# Substitutions in a minibinder against an acyl carrier protein

The target is an acyl carrier protein from Chloroflexota: MNGASILETTDTQITDKVRDVLAATFNVDASEVSPELEFGDLPQWDSMGHMDVMMALEESFGFEINAETISDLTSIALIVEHVNRKK

The starting minibinder is: SSEEEEKSLKGFSKVFMKKNVREYLEDEFPRLLDFFKKAKKKSKKEKERAKRLIRAVLEFDLKLVDQVVKDPDEKEALKNAIKDFEEKIEKQ

Backbone model:
Amino acid sequence: MNGASILETTDTQITDKVRDVLAATFNVDASEVSPELEFGDLPQWDSMGHMDVMMALEESFGFEINAETISDLTSIALIVEHVNRKK
Amino acid sequence: SSEEEEKSLKGFSKVFMKKNVREYLEDEFPRLLDFFKKAKKKSKKEKERAKRLIRAVLEFDLKLVDQVVKDPDEKEALKNAIKDFEEKIEKQ
């Protein structure tokens, strides 16, 4: 690995990765998962879908899923902010 | 802040746009129960993880009922249904 990969990990790159996780979770194309997406913007992102998203994020980014993260992480922007705090 | 709370509620409101909360919960509870049963078959660890996740979803639903349902009698009935479902899962 090289230092360029680390420097390329930015908010935009994290946002794209989160979008990909959600698209895979919802079985939709990534173009349907805008960076501004919030809970409820898609019919698939309901309470059950939110639980599925949290589990997929735990696998992808390694942060703990609990009542606080499920309650707080209700948009792509909030998820990205949370991932950034784990750096 | 109340603005961030209103944004979260807008997301819930979009999900429940023309569908009342009771119908939403009636659809949700069987799906949560199925998820729990599958986790229970896998292991005790997965069972306890499923309980934790379901508890968090139901807390989310309680916030929804508090914010969206205006009729006090309906609000109480729905909160009780959520608490009864939670208790059913927790006793497993």

All structures and outcomes here are computed predictions rather than measurements, and real binding may differ.

1. What does Tyr24His, in the binder's second helix, do? It is predicted to weaken binding. Tyr24 rests against the target's Asp46 and Ser47, and hydrogen bonds to both the side chain and backbone of Ser47. With histidine the binder cannot be placed reliably, perhaps because the shorter residue falls short of those partners.

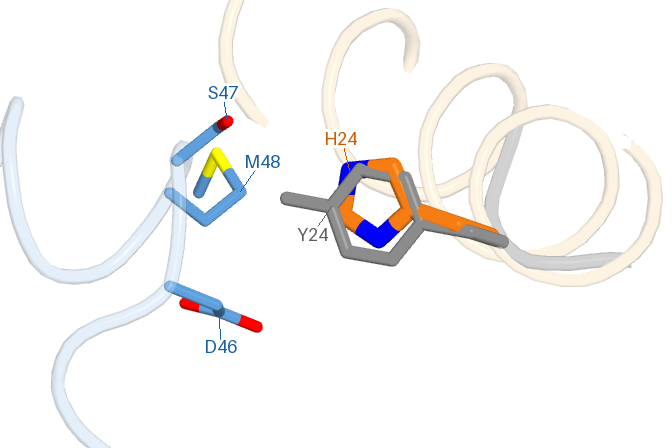
Tyr24His is laid onto the parent's pose near Asp46, Ser47 and Met48, with the old side chain gray, the new one orange and target residues blue. These views use one predicted model apiece and draw its polar contacts as dashes; the text goes by what most predictions agree on, which may be fewer bonds.

2. How does Phe12Ile, in the first helix, compare? Predicted binding is about the same. Phe12 lies against the target's Phe39, which isoleucine only grazes, so this aromatic pairing seems to contribute little. The parent sequence stays.

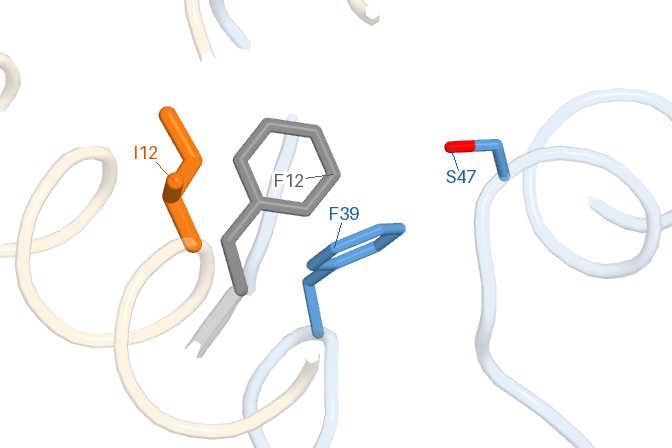
Phe12Ile is shown with the target's Phe39 and Ser47.

3. What happens with Leu32Phe/Phe35Met/Leu53Asp? This variant is predicted to bind far worse and has no dependable placement. In the parent sequence, Leu32 meets the target's Met48, Phe35 meets Met51 and Met55, and Leu53 sits among Met51, Met55 and Ile65. Burying a charged aspartate in that oily patch is a plausible cause, though the three effects cannot be separated.

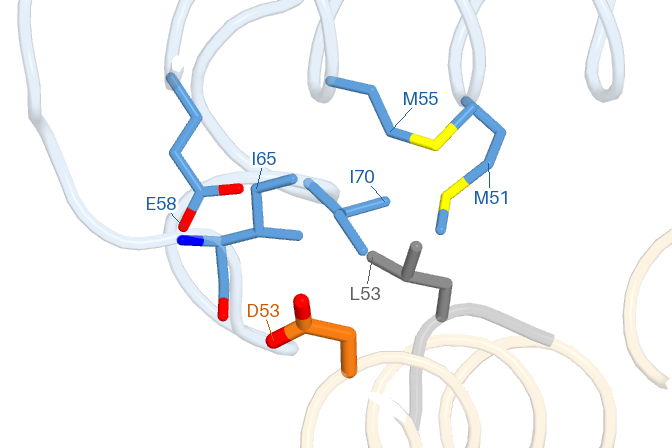
Leu53Asp is shown with the target's Met51, Met55, Glu58, Ile65 and Ile70.

4. And Asp66Glu, in the third helix? It is expected to hurt binding. The charge is unchanged and neither side chain keeps in touch with the target, so the contacts offer no explanation.

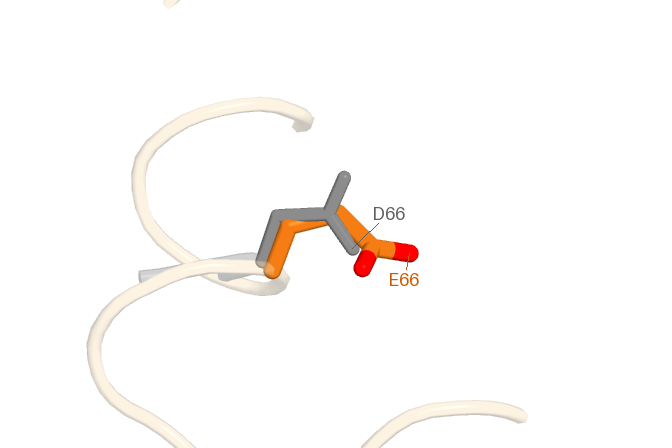
Asp66Glu is shown with the old binder laid onto the new pose and no target residue close enough to draw.

5. Where does Lys14Arg/Arg52Tyr/Asp61Ser lead? To weaker predicted binding. Arg14 keeps the salt bridge to the target's Asp41 but gives up lysine's contact with Gly40. Tyr52 leans on the target's Asn66, where arginine only brushed Ile65. Ser61 drops aspartate's hydrogen bond to Ser47, which the binder's Glu28 now bonds to instead. The binder's Arg49 and Ala56 also lose hold of Met55 and Ile70, respectively. The losses may outweigh the gains, but no single substitution can be blamed.

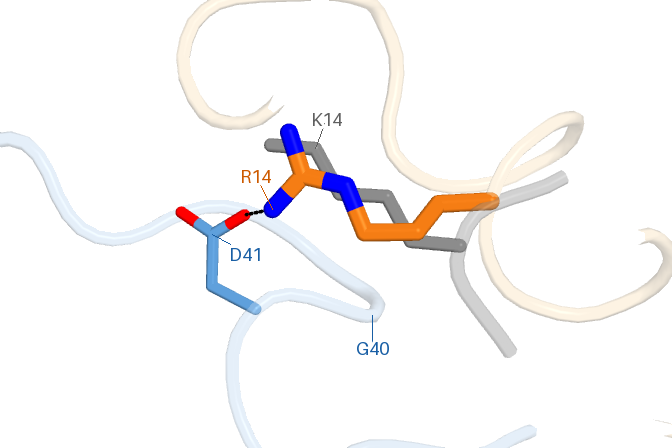
Lys14Arg is shown with the target's Gly40 and Asp41.

6. What about Lys14Leu on its own? It is predicted to weaken binding greatly, leaving the binder's position uncertain. Lysine lies along the target's Gly40 and pairs with Asp41. Leucine cannot form that salt bridge, which suggests that this acidic loop prefers a positive neighbor to a purely hydrophobic one.

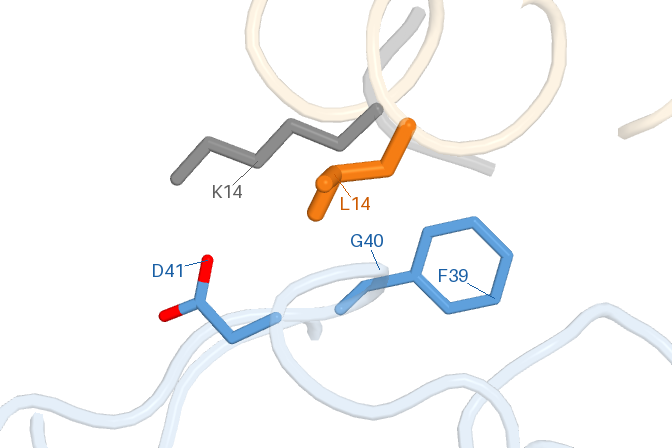
Lys14Leu is laid onto the parent's pose near the target's Phe39, Gly40 and Asp41.

7. What comes of the charge reversal Lys63Glu, in the third helix? Predicted binding hardly changes, and the parent sequence is kept. Lys63 hydrogen bonds to the target's Ser71, whereas glutamate just skims it. That bond appears dispensable, perhaps because water can readily replace it.

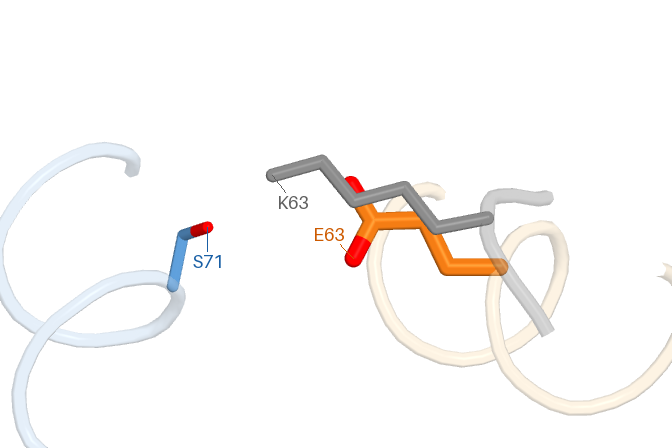
Lys63Glu is shown with the target's Ser71.

8. How does Tyr24Thr/Arg52Ile/Leu53Trp fare? It is expected to hurt binding severely, and no trustworthy arrangement of the complex emerges. Threonine probably cannot reach the target's Ser47 as Tyr24 does, and tryptophan may be too bulky for leucine's place among Met51, Met55 and Ile65. Arg52 had only a faint contact with Ile65 to lose. How the damage divides among them is unknown.

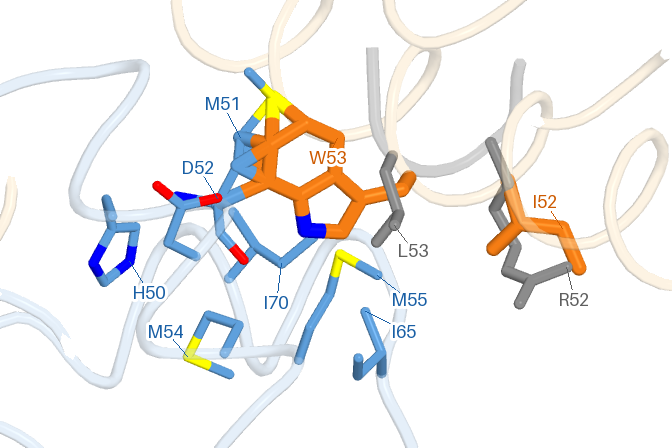
Leu53Trp and Arg52Ile are shown with target residues including Met51, Met55, Ile65 and Ile70.

9. What is the effect of Tyr24Phe, which removes just a hydroxyl? The variant is predicted to bind worse. The ring still touches the target's Ser47, but the hydrogen bonds and the Asp46 contact disappear, and the binder's Ala56 slips off Ile70. Together with the histidine result, this suggests that the position needs both tyrosine's reach and its hydroxyl.

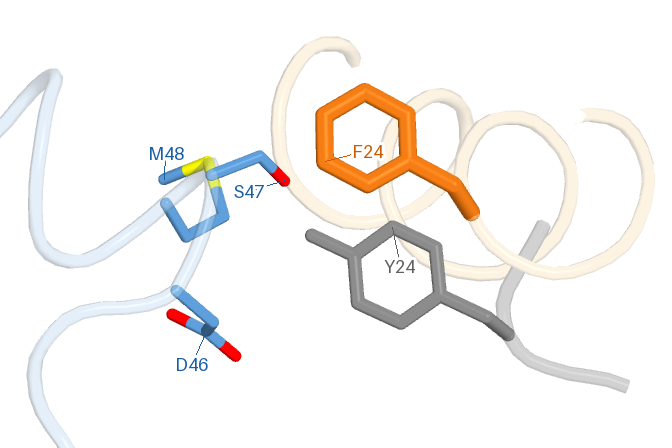
Tyr24Phe is shown with the target's Asp46, Ser47 and Met48.

10. What follows from Phe60Glu, in the third helix? Binding is predicted to weaken, and the binder's placement becomes doubtful. Phe60 presses against the target's Phe39 and Thr74. Glutamate exchanges that broad nonpolar ring for a charge that prefers water, probably a poor match for this surface.

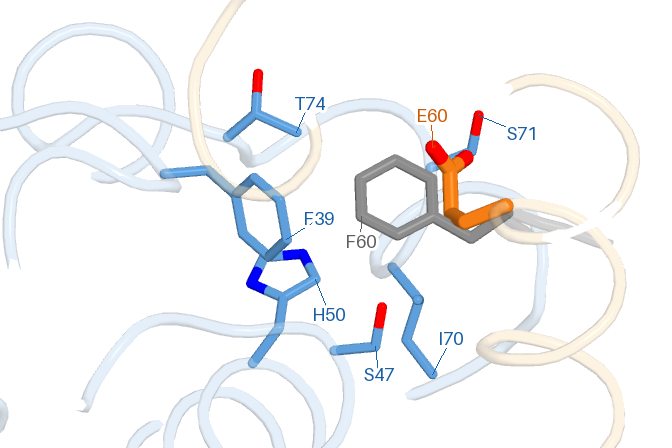
Phe60Glu is laid onto the parent's pose near target residues including Phe39, His50, Ile70 and Thr74.

11. What does Ile54Val, in the same helix, change? Essentially nothing in predicted binding, so the parent sequence stands. Isoleucine only just reaches the target's Met51, and the shorter valine makes no lasting contact. There was apparently little to lose.

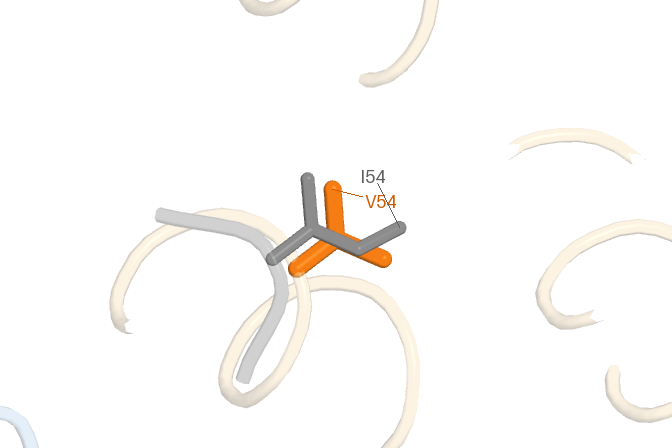
Ile54Val is shown with no target residue close enough to draw.

12. What does Leu32Ala, in the second helix, do? It is predicted to strengthen binding and joins the parent sequence. Alanine still touches the target's Met48, as leucine did, and the binder's Glu28 now rests on that methionine too. The smaller side chain may let Met48 settle closer to the helix, so a larger hydrophobic residue need not give a better fit.

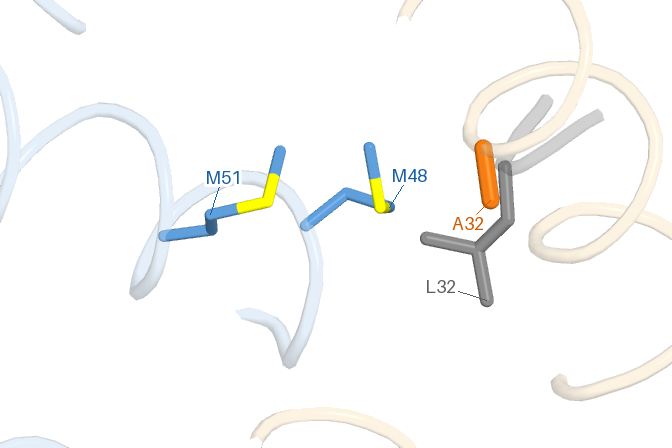
Leu32Ala is shown with the target's Met48 and Met51.

13. How does the new parent sequence respond to Arg31Met/Ala56Ile/Phe60Met? The variant is predicted to bind much worse. Met31 retains the target's Met48 but loses arginine's salt bridge to Asp46. Ile56 adds Asn66 to alanine's contacts with Ala67 and Ile70, while Met60 leaves Phe39 and Thr74, keeps Ser71 and meets Ile70.

The whole binder shifts. Its Phe12 reaches Ile70 and its Phe35 reaches Asp52, but the Lys14 salt bridge breaks, as do the hydrogen bonds from Tyr24 to the Ser47 backbone and from Asp61 to Ser47. The new packing seems poor compensation for these polar anchors, whichever substitution drives the move.

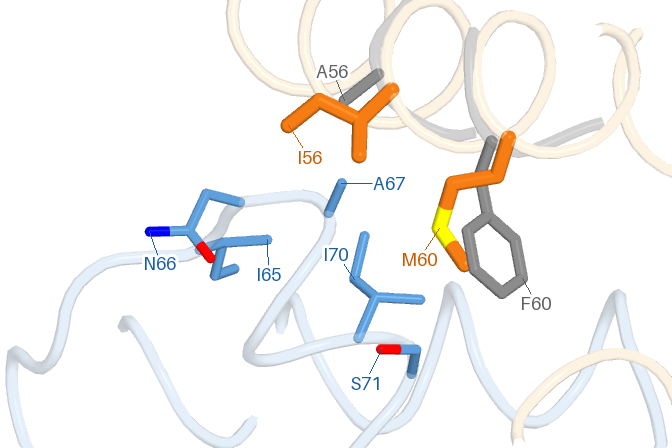
Phe60Met and Ala56Ile are shown near the target's Asn66, Ala67, Ile70 and Ser71, with the old binder laid onto the new pose.

14. What about Lys18Arg, in the first helix? It is expected to hurt binding. Lysine scarcely meets the target's Pro43, whereas arginine lies against it and hydrogen bonds to the Gly40 backbone. In the binder's third helix, however, Ala56 loses Ile70, Phe60 loses Thr74, and Lys63 loses its bond to Ser71. A local gain may be paid for elsewhere in the interface.

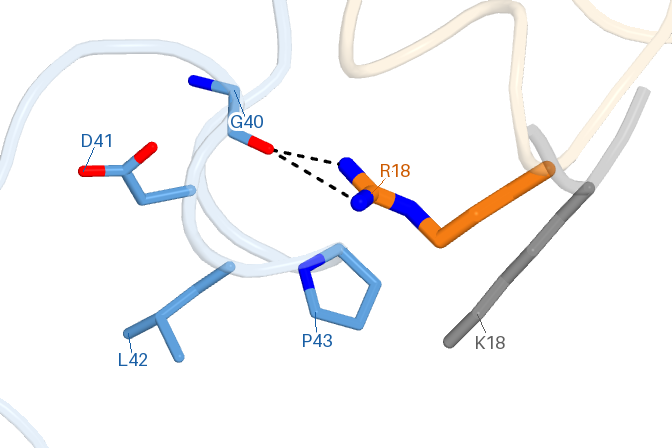
Lys18Arg is shown with the target's Gly40, Asp41, Leu42 and Pro43.

15. What happens with Glu4Asn/Lys18Arg/Glu28Gln? This variant is predicted to bind far better and becomes the parent sequence. Position 4, in a binder loop, has no stable contact before or after, and Arg18 only brushes the target's Pro43, as lysine did. Where Glu28 rested on Met48, Gln28 hydrogen bonds to the Met48 backbone and to Asp46. An amide can donate hydrogen bonds and avoids repelling the aspartate, which makes this a plausible source of the gain, although it is not tested alone.

Elsewhere, the binder's Arg31 adds a salt bridge to Asp52, and Arg49 bonds to the Ile65 backbone. The gain comes despite the binder's Asp27 nearing the like-charged Asp46, Tyr24 and Leu53 losing their packing against Ser47 and Met55, respectively, and Lys63 losing its bond to Ser71.

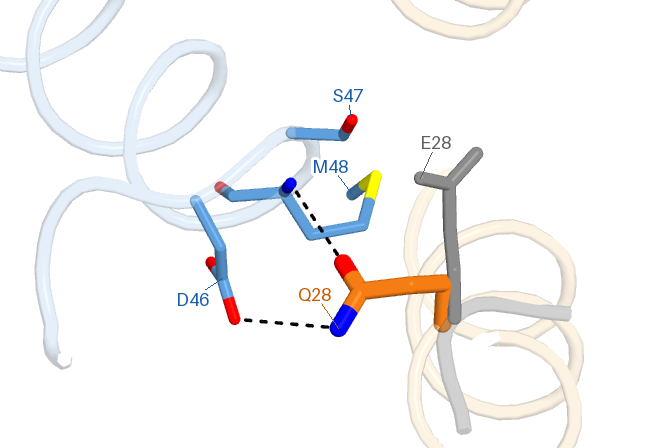
Glu28Gln is shown with the target's Asp46, Ser47 and Met48.

16. What does Ser8Leu/Lys10Arg/Asp61Asn do? It is predicted to weaken binding sharply. Positions 8 and 10, previously unengaged in the first helix, now touch the target's Thr74 and form a salt bridge with Glu38, respectively. Asn61 keeps the hydrogen bond to Ser47, the binder's Lys14 meets Gly40, and Val15 meets Phe39 and Asp46. Meanwhile Tyr24 leaves Asp46, Arg31 loses Asp52, and Arg49 loses the Ile65 backbone. Those lost contacts may matter more than the new ones, but the responsible substitution cannot be identified.

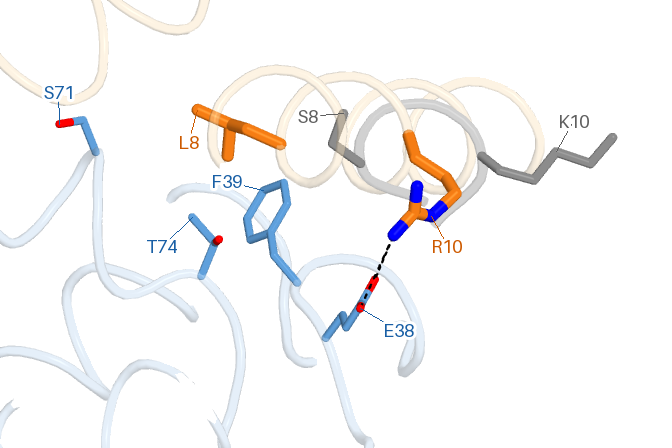
Ser8Leu and Lys10Arg are shown with the target's Glu38, Phe39, Ser71 and Thr74.

The best design overall is variant 15, which carries Glu4Asn/Lys18Arg/Glu28Gln/Leu32Ala. Its interface is modelled with confidence, and it is predicted to bind far better than the starting design.

Its sequence is: SSENEEKSLKGFSKVFMRKNVREYLEDQFPRALDFFKKAKKKSKKEKERAKRLIRAVLEFDLKLVDQVVKDPDEKEALKNAIKDFEEKIEKQ

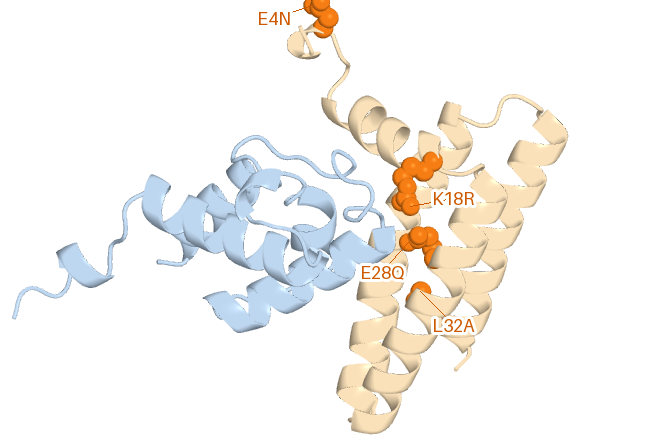
The final complex is shown with the target pale blue, the binder pale orange and the side chains that differ from the start as orange spheres.

What, then, does this target want from a binder? Around its Asp46, Ser47 and Met48, the predictions favor well-placed polar groups: a tyrosine at binder position 24, probably a neutral amide at 28, an arginine at 31 that bridges Asp46 and Asp52, and Asp61 bonding to Ser47. Beside Met48, they favor small alanine over leucine at 32.

Across the target's Met51, Met55, Ile65, Ile70 and Phe39, they favor a fitted nonpolar surface made of the binder's Phe35, Leu53, Ala56, Val57 and Phe60, flanked by Arg49 pairing with the target's Glu58. Of these, only Phe60 is tested alone. A positive residue at 14 also seems worth keeping, although its salt bridge is absent from the final model, while positions 12, 54 and 63 tolerate the substitutions tried.

The predictions argue against putting charge into the nonpolar surface, replacing Tyr24, placing leucine at 14, and adding bulk or peripheral contacts at the expense of the central ones.